Mutations at the interface of a minibinder and a heavy-metal-associated domain protein

The surface covered by the binder is largely helical, with a short loop alongside. It presents two adjacent cysteines, an isoleucine, a tyrosine and several lysines, so nonpolar and charged groups lie close together. It belongs to a heavy-metal-associated domain-containing protein from Bacteroidota, of which the sequence below may be a single domain.

Target sequence: MKSITSLILTLVFATNILAFTHNNDTNIHQKIEGNIVISDTVKKTYQLEKFTQSCCTGIVEYSLKKNVKGFIKAVSNTKKGQITVWYDSTKSTDKEVKEAINKTPYKVIKEIK

Starting design, an 83-residue minibinder: MHERIIRLLERLAREYPGDRILREEIRYFRENPFLTPKEALWASWMFNSIIDRHRERGAERFLRENEGEIEEIRRRFEEMESQ

Nothing here is measured in a laboratory: every structure and every verdict on a mutation comes from computational prediction.

At the start, the binder's second helix faces the cysteines. Its Glu24 hydrogen-bonds to target Ser54, Glu24 and Glu25 lie against Cys55, and Tyr28 meets both Cys55 and Cys56. On the third helix, binder Trp42, Trp45, Met46, Asn48 and Ser49 cover the region around target Ile59 and Tyr62, with the tryptophans extending to Lys103 and the loop after it. Binder Asp52 forms a salt bridge with target Lys65. Each round makes one mutation in the best design so far and compares the result with that design.

Round 1. Ile21 to Leu, in the binder's second helix, likely gives a better binder than the starting design. Isoleucine only grazes target Ser54, whereas leucine rests against it, although binder Ser49 loses contact with target Tyr62. The two side chains are isomers, but leucine branches farther from the backbone, which may improve its reach and generally suits a helix better. Leu21 is carried forward.

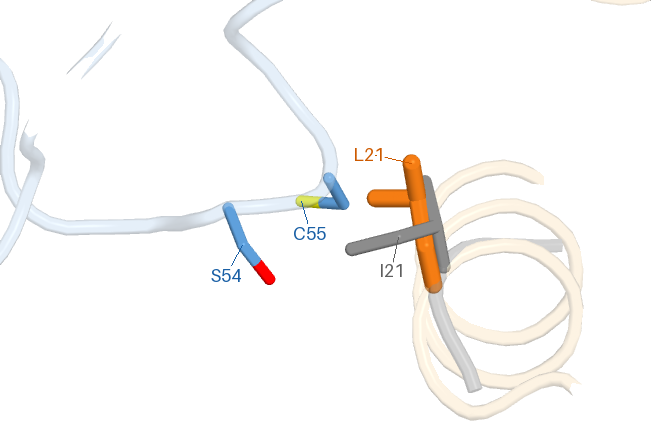
Ile21 to Leu beside target Ser54 and Cys55, with the old side chain gray, the new one orange and target residues blue. Throughout, dashed lines are the polar contacts of just the one model drawn; the text follows the consensus of the predictions, so the two can differ.

Round 2. With binder Tyr28 changed to Asn, predicted affinity stays about the same. The tyrosine spans target Cys55 and Cys56, while the small amide reaches only Cys55. Elsewhere in the binder, Met46 loses target Cys56 and Ser49 regains target Tyr62. An aromatic ring seems dispensable here, but nothing is gained, and Tyr28 stays.

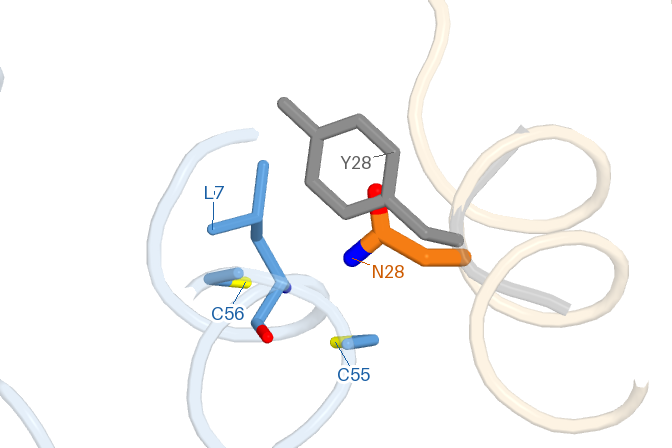
Tyr28 to Asn near target Cys55 and Cys56, with the old binder overlaid on the new pose.

Round 3. The Tyr28 to Trp variant is predicted to be a worse binder than the best design so far. The larger ring keeps target Cys55 but not Cys56. Binder Leu21 picks up Cys55, yet along the third helix Trp42, Trp45 and Met46 lose target Ile59, Lys66 and Cys56, respectively. The bulky indole may disturb how that helix sits, and it is not kept.

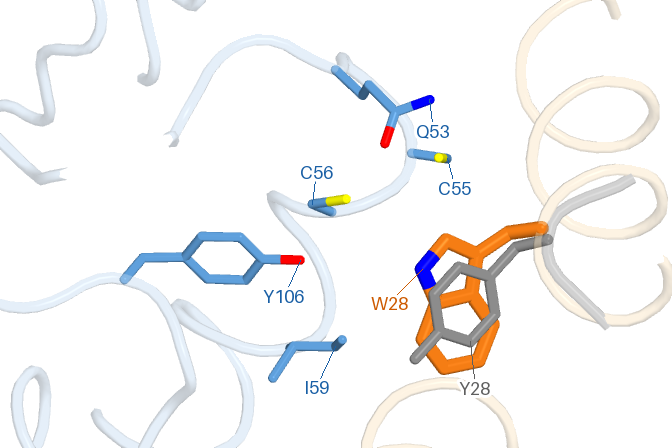
Tyr28 to Trp near target Cys55, Cys56 and Ile59, with the old binder overlaid on the new pose.

Round 4. Modeled next is Glu25 to Gln, in the second helix, which appears to leave binding essentially unaffected. Glutamine lies against target Cys55 just as glutamate does. Since it has nearly the same shape but no charge, the contact probably depends on the body of the side chain more than on the carboxylate. Glu25 remains.

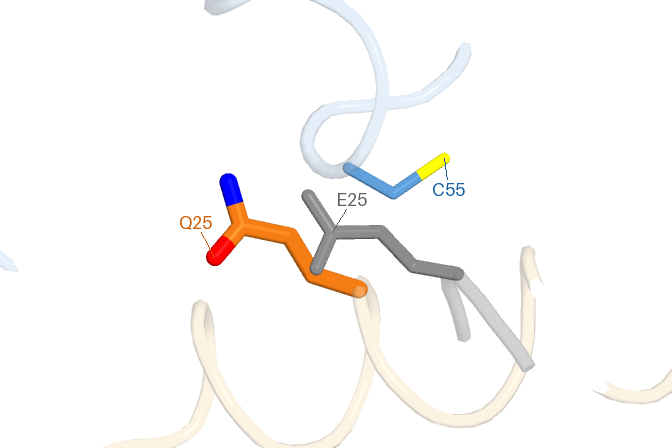
Glu25 to Gln beside target Cys55.

Round 5. For the Glu25 to Gly variant, computed affinity declines sharply. Glycine gives up Cys55 and holds no steady contact with the target. Binder Tyr28 and Met46 also lose target Cys56, and binder Trp42 loses target Ile59. Removing the side chain may both leave a gap and loosen the helix, since glycine makes a backbone more flexible. The mutation is discarded.

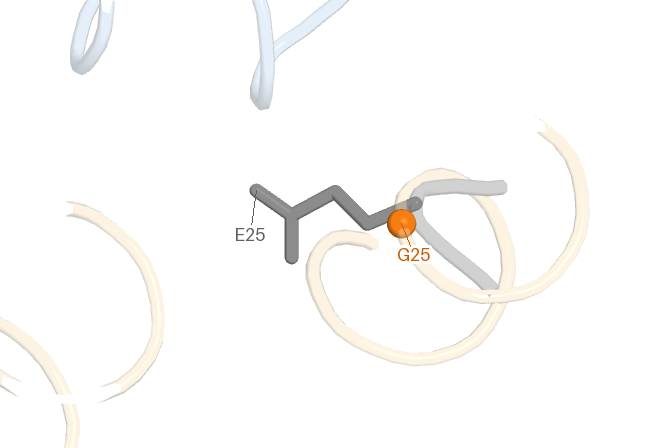
Glu25 to Gly, with the old binder overlaid on the new pose and no target residue near enough to draw.

Round 6. Leu21 to Ala likely makes a poorer binder than the best design so far. The methyl group only brushes target Ser54, where leucine makes full contact, and binder Tyr28 and Met46 both lose target Cys56. Alanine is an excellent helix former, so lost reach is a more plausible cause than a weakened helix. Leu21 is retained.

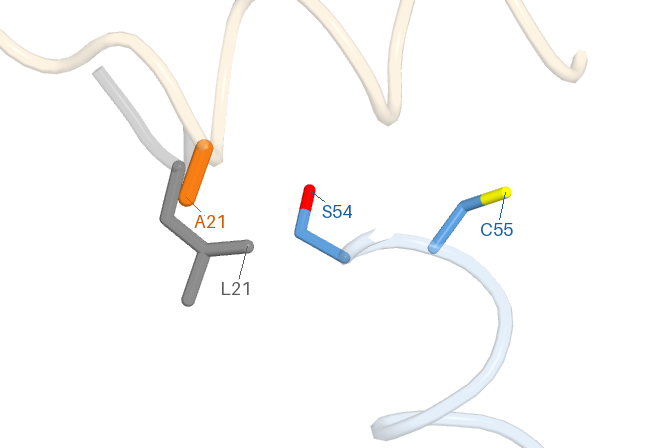
Leu21 to Ala beside target Ser54 and Cys55.

Round 7. When Asp52 in the binder's third helix becomes Phe, predicted affinity drops steeply. The salt bridge with target Lys65 gives way to a glancing contact, and binder Trp45 loses target Lys66. A phenyl ring cannot offer the lysine a countercharge, though this round alone does not separate lost charge from added bulk. Asp52 stays.

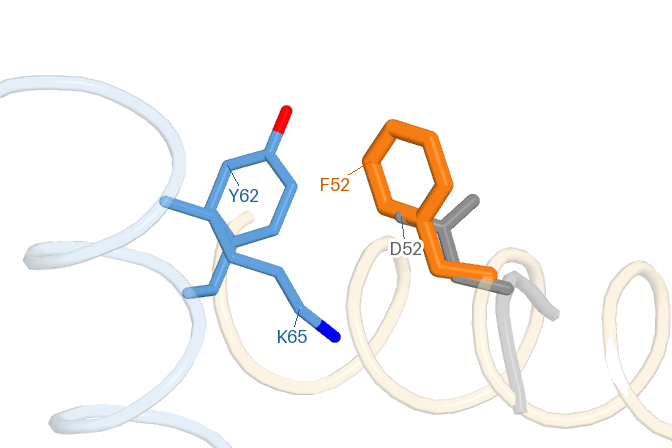
Asp52 to Phe beside target Tyr62 and Lys65.

Round 8. The Asp52 to Ser variant is expected to be a much worse binder than the best design so far. Serine is small and polar, yet it too scarcely meets target Lys65, and no other contact is lost. Because a large and a small neutral residue both fare badly, the missing salt bridge is the likely common cause. The aspartate is kept.

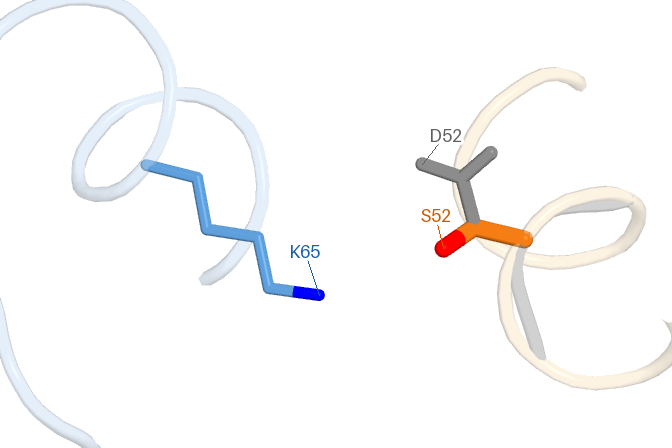
Asp52 to Ser near target Lys65, with the old binder overlaid on the new pose.

Round 9. Binder Tyr28 to Glu appears, in the model, to have little effect on binding. Glutamate touches target Cys55 and Cys56 as tyrosine does, but the binder shifts on the target and its Met46 leaves Cys56. The position apparently accepts a flexible, charged side chain, though the shift complicates the comparison. Tyr28 remains.

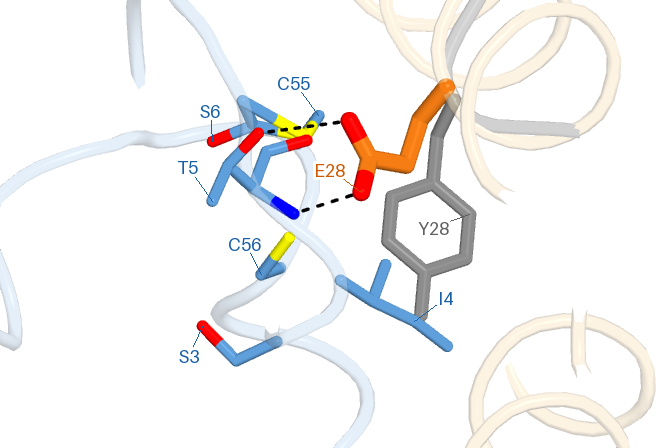
Tyr28 to Glu near target Cys55, Cys56 and residues 3 to 6, with the old binder overlaid on the new pose.

Round 10. For the Glu24 to Pro variant, predicted affinity holds steady. The hydrogen bond from binder Glu24 to target Ser54 disappears, and the proline ring sits against target Cys55. Either that bond contributes little or the ring's contact makes up for it. Proline often strains a helix, but no net cost shows here. The mutation is not adopted.

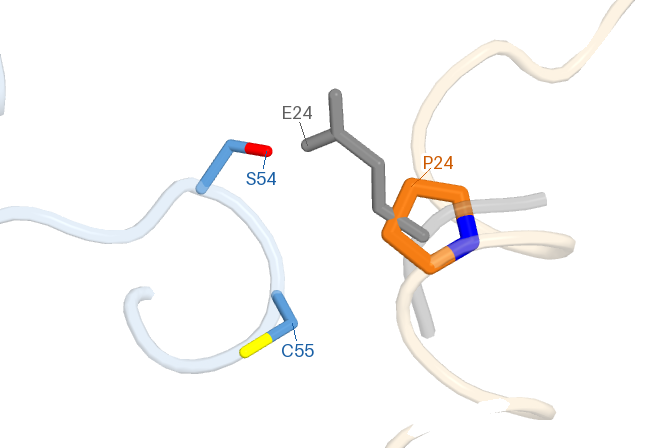
Glu24 to Pro beside target Ser54 and Cys55.

Round 11. Trp45 to Tyr, in the third helix, likely yields a better binder than the best design so far. Both rings lie against target Ile59, Tyr62, Ser63 and Lys66. Tyrosine gives up the tryptophan's contacts with Lys103 and Thr104 but forms a hydrogen bond to target Asn67, while binder Tyr28 loses target Cys55. A ring tipped with a hydroxyl seems to suit this partly nonpolar, partly polar patch better than a broader ring does. Tyr45 is carried forward with Leu21.

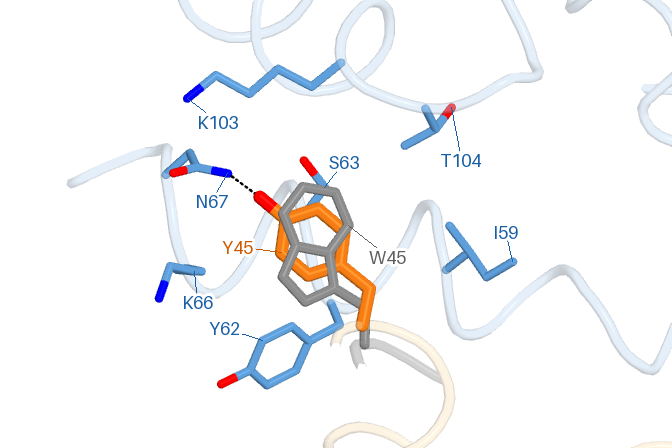
Trp45 to Tyr among target Ile59, Tyr62, Ser63, Lys66, Asn67, Lys103 and Thr104.

Round 12. On changing Asn48 to Gly, also in the third helix, predicted affinity is about unchanged. Asparagine rests against target Tyr62, which glycine hardly reaches. The binder shifts, and its Ser49 comes into contact with Tyr62, perhaps compensating. The amide seems inessential, but Asn48 stays.

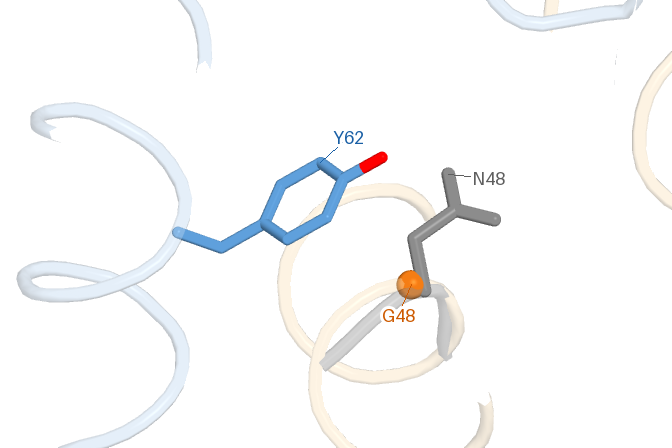
Asn48 to Gly near target Tyr62, with the old binder overlaid on the new pose.

Round 13. The Tyr45 to Ile variant is predicted to be a far worse binder than the best design so far. The model cannot place it reliably on the target, so its contacts cannot be interpreted. Isoleucine has neither a ring to spread over target Ile59, Tyr62, Ser63 and Lys66 nor a hydroxyl for Asn67, which may explain the result. Tyr45 is retained.

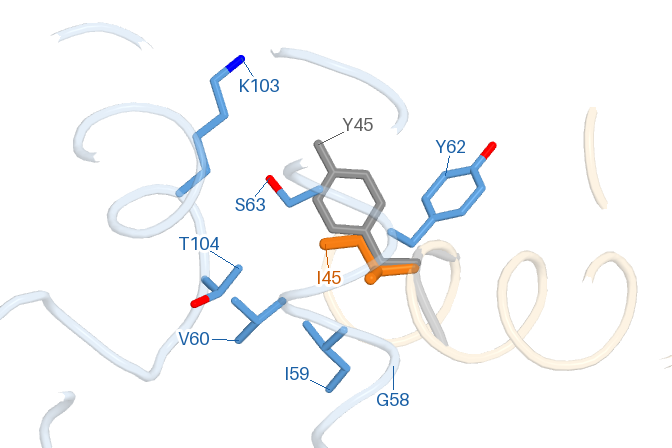
Tyr45 to Ile near target Ile59, Tyr62 and Ser63, with the variant overlaid on the earlier design's pose.

Round 14. Binder Tyr28 to Leu is modeled here, and it appears to impair binding. Tyrosine by now rests only on target Cys56. Leucine merely skims both cysteines, and binder Met46 loses Cys56. That loss also accompanies the harmless Asn and Glu mutations, so it cannot by itself explain the outcome. The position may prefer a polar tip to mostly nonpolar groups such as Leu and Trp. Tyr28 stays.

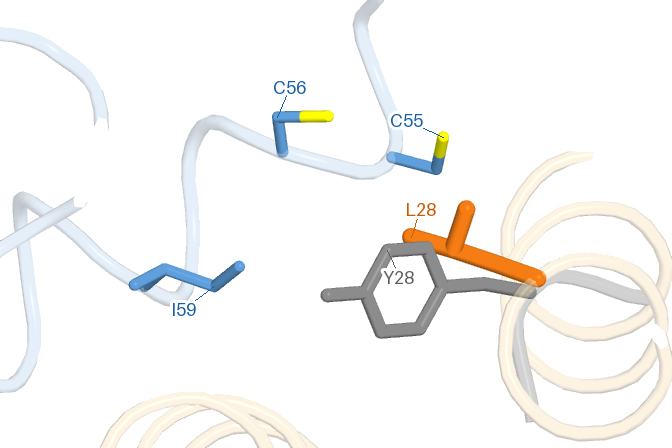
Tyr28 to Leu near target Cys55, Cys56 and Ile59.

Round 15. For the Asn48 to Ile variant, computed affinity falls heavily. Isoleucine lies against target Tyr62 just as asparagine does, so the contacts do not account for the fall. Given that glycine is tolerated, a bulky, nonpolar side chain branched near the backbone may simply fit poorly here. Asn48 is kept.

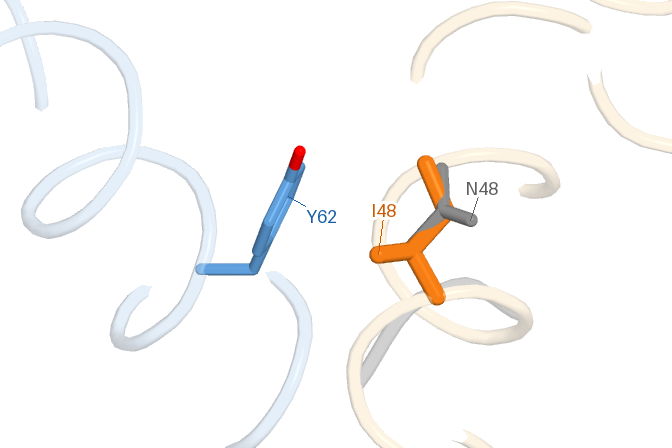
Asn48 to Ile beside target Tyr62.

Round 16. Tyr45 to Leu likely makes a much poorer binder than the best design so far. Leucine keeps target Ile59, Tyr62 and Ser63 but loses Lys66 and the hydrogen bond to Asn67. Binder Ser49 gains target Tyr62 and binder Glu56 forms a salt bridge with target Lys65, yet these do not make up the difference. Together with the Ile and Trp results, this suggests that the site wants an aromatic ring's size and reach. Tyr45 remains.

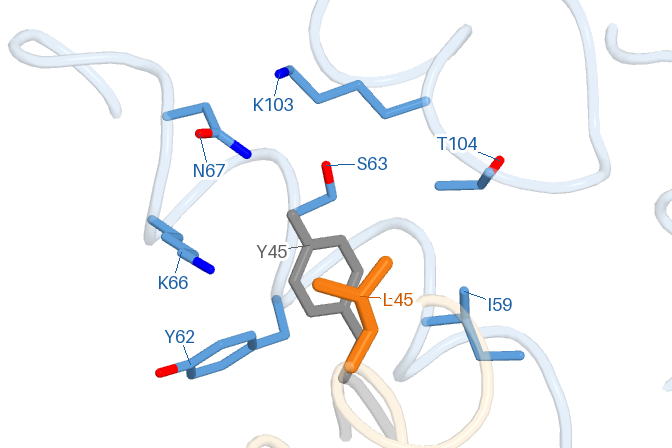
Tyr45 to Leu among target Ile59, Tyr62, Ser63, Lys66 and Asn67.

Round 17. With Leu21 changed to Met, predicted affinity stays about level. Methionine trades leucine's close contact with target Ser54 for light touches on Ser54 and Thr57. Close packing on Ser54 therefore cannot be the whole explanation at this position. Leu and Met both carry nonpolar bulk farther from the backbone than Ile or Ala, which may be what counts. Leu21 stays.

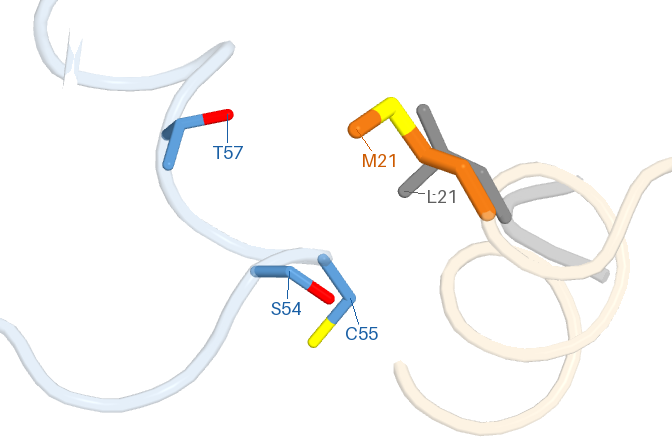
Leu21 to Met near target Ser54, Cys55 and Thr57.

Round 18. The Glu25 to Gly variant, this time made in the design carrying Tyr45, is predicted to be a far worse binder than the best design so far. As in round 5, glycine loses target Cys55 and finds no stable partner, while binder Tyr28 and Met46 lose target Cys56. The need for a side chain here seems to hold with either aromatic residue at position 45. Glu25 is retained.

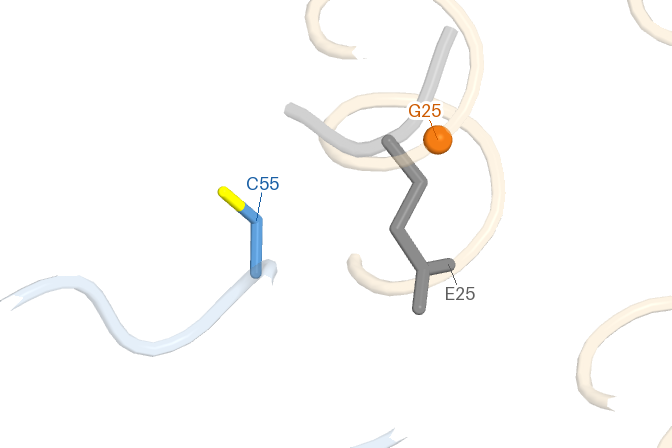
Glu25 to Gly near target Cys55.

The best design overall is that of round 11, which combines Ile21 to Leu with Trp45 to Tyr. It is predicted to bind far better than the starting design, and its interface is modeled with confidence.

Final design: MHERIIRLLERLAREYPGDRLLREEIRYFRENPFLTPKEALWASYMFNSIIDRHRERGAERFLRENEGEIEEIRRRFEEMESQ

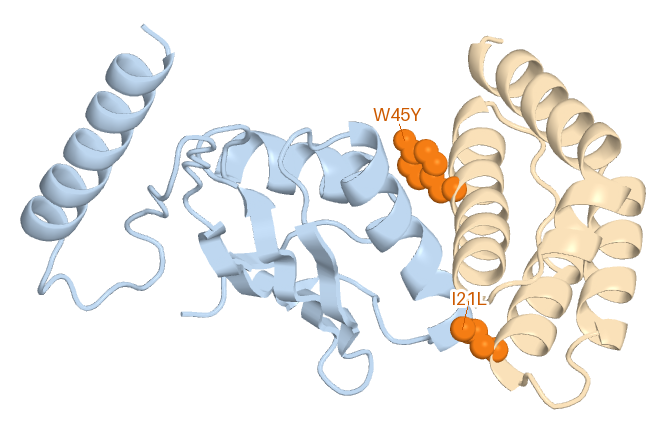
The final complex, with the target pale blue, the binder pale orange and the mutated side chains, Leu21 and Tyr45, as orange spheres.

For this target, the predictions favor an aromatic residue at binder position 45, best a tyrosine that covers target Ile59, Tyr62, Ser63 and Lys66 and hydrogen-bonds to Asn67. They also favor a negative charge at position 52, where aspartate pairs with target Lys65. At the cysteine end of the site, position 25 wants a side chain long enough to lie against target Cys55, and Glu and Gln serve alike. Position 21 does best with a long nonpolar residue, Leu or Met, near target Ser54.

Other binder positions allow more choice: 28 takes Tyr, Asn or Glu, 48 takes Asn or Gly, and 24 takes Glu or Pro. Binder Trp42 hydrogen-bonds to the backbone of target Lys103 and lies against Thr104 and Pro105, Met46 covers target Cys56 and Ile59, and Ser49 meets target Gly58. None of these is mutated, so their preferences are untested.

The largest predicted penalties come from Ile or Leu at 45, Phe or Ser at 52, Gly at 25 and Ile at 48, with lesser ones from Ala at 21 and Trp or Leu at 28. Overall, the predictions favor side chains matched in reach and polarity to the target groups they face, and give little reward for greater bulk or hydrophobicity alone.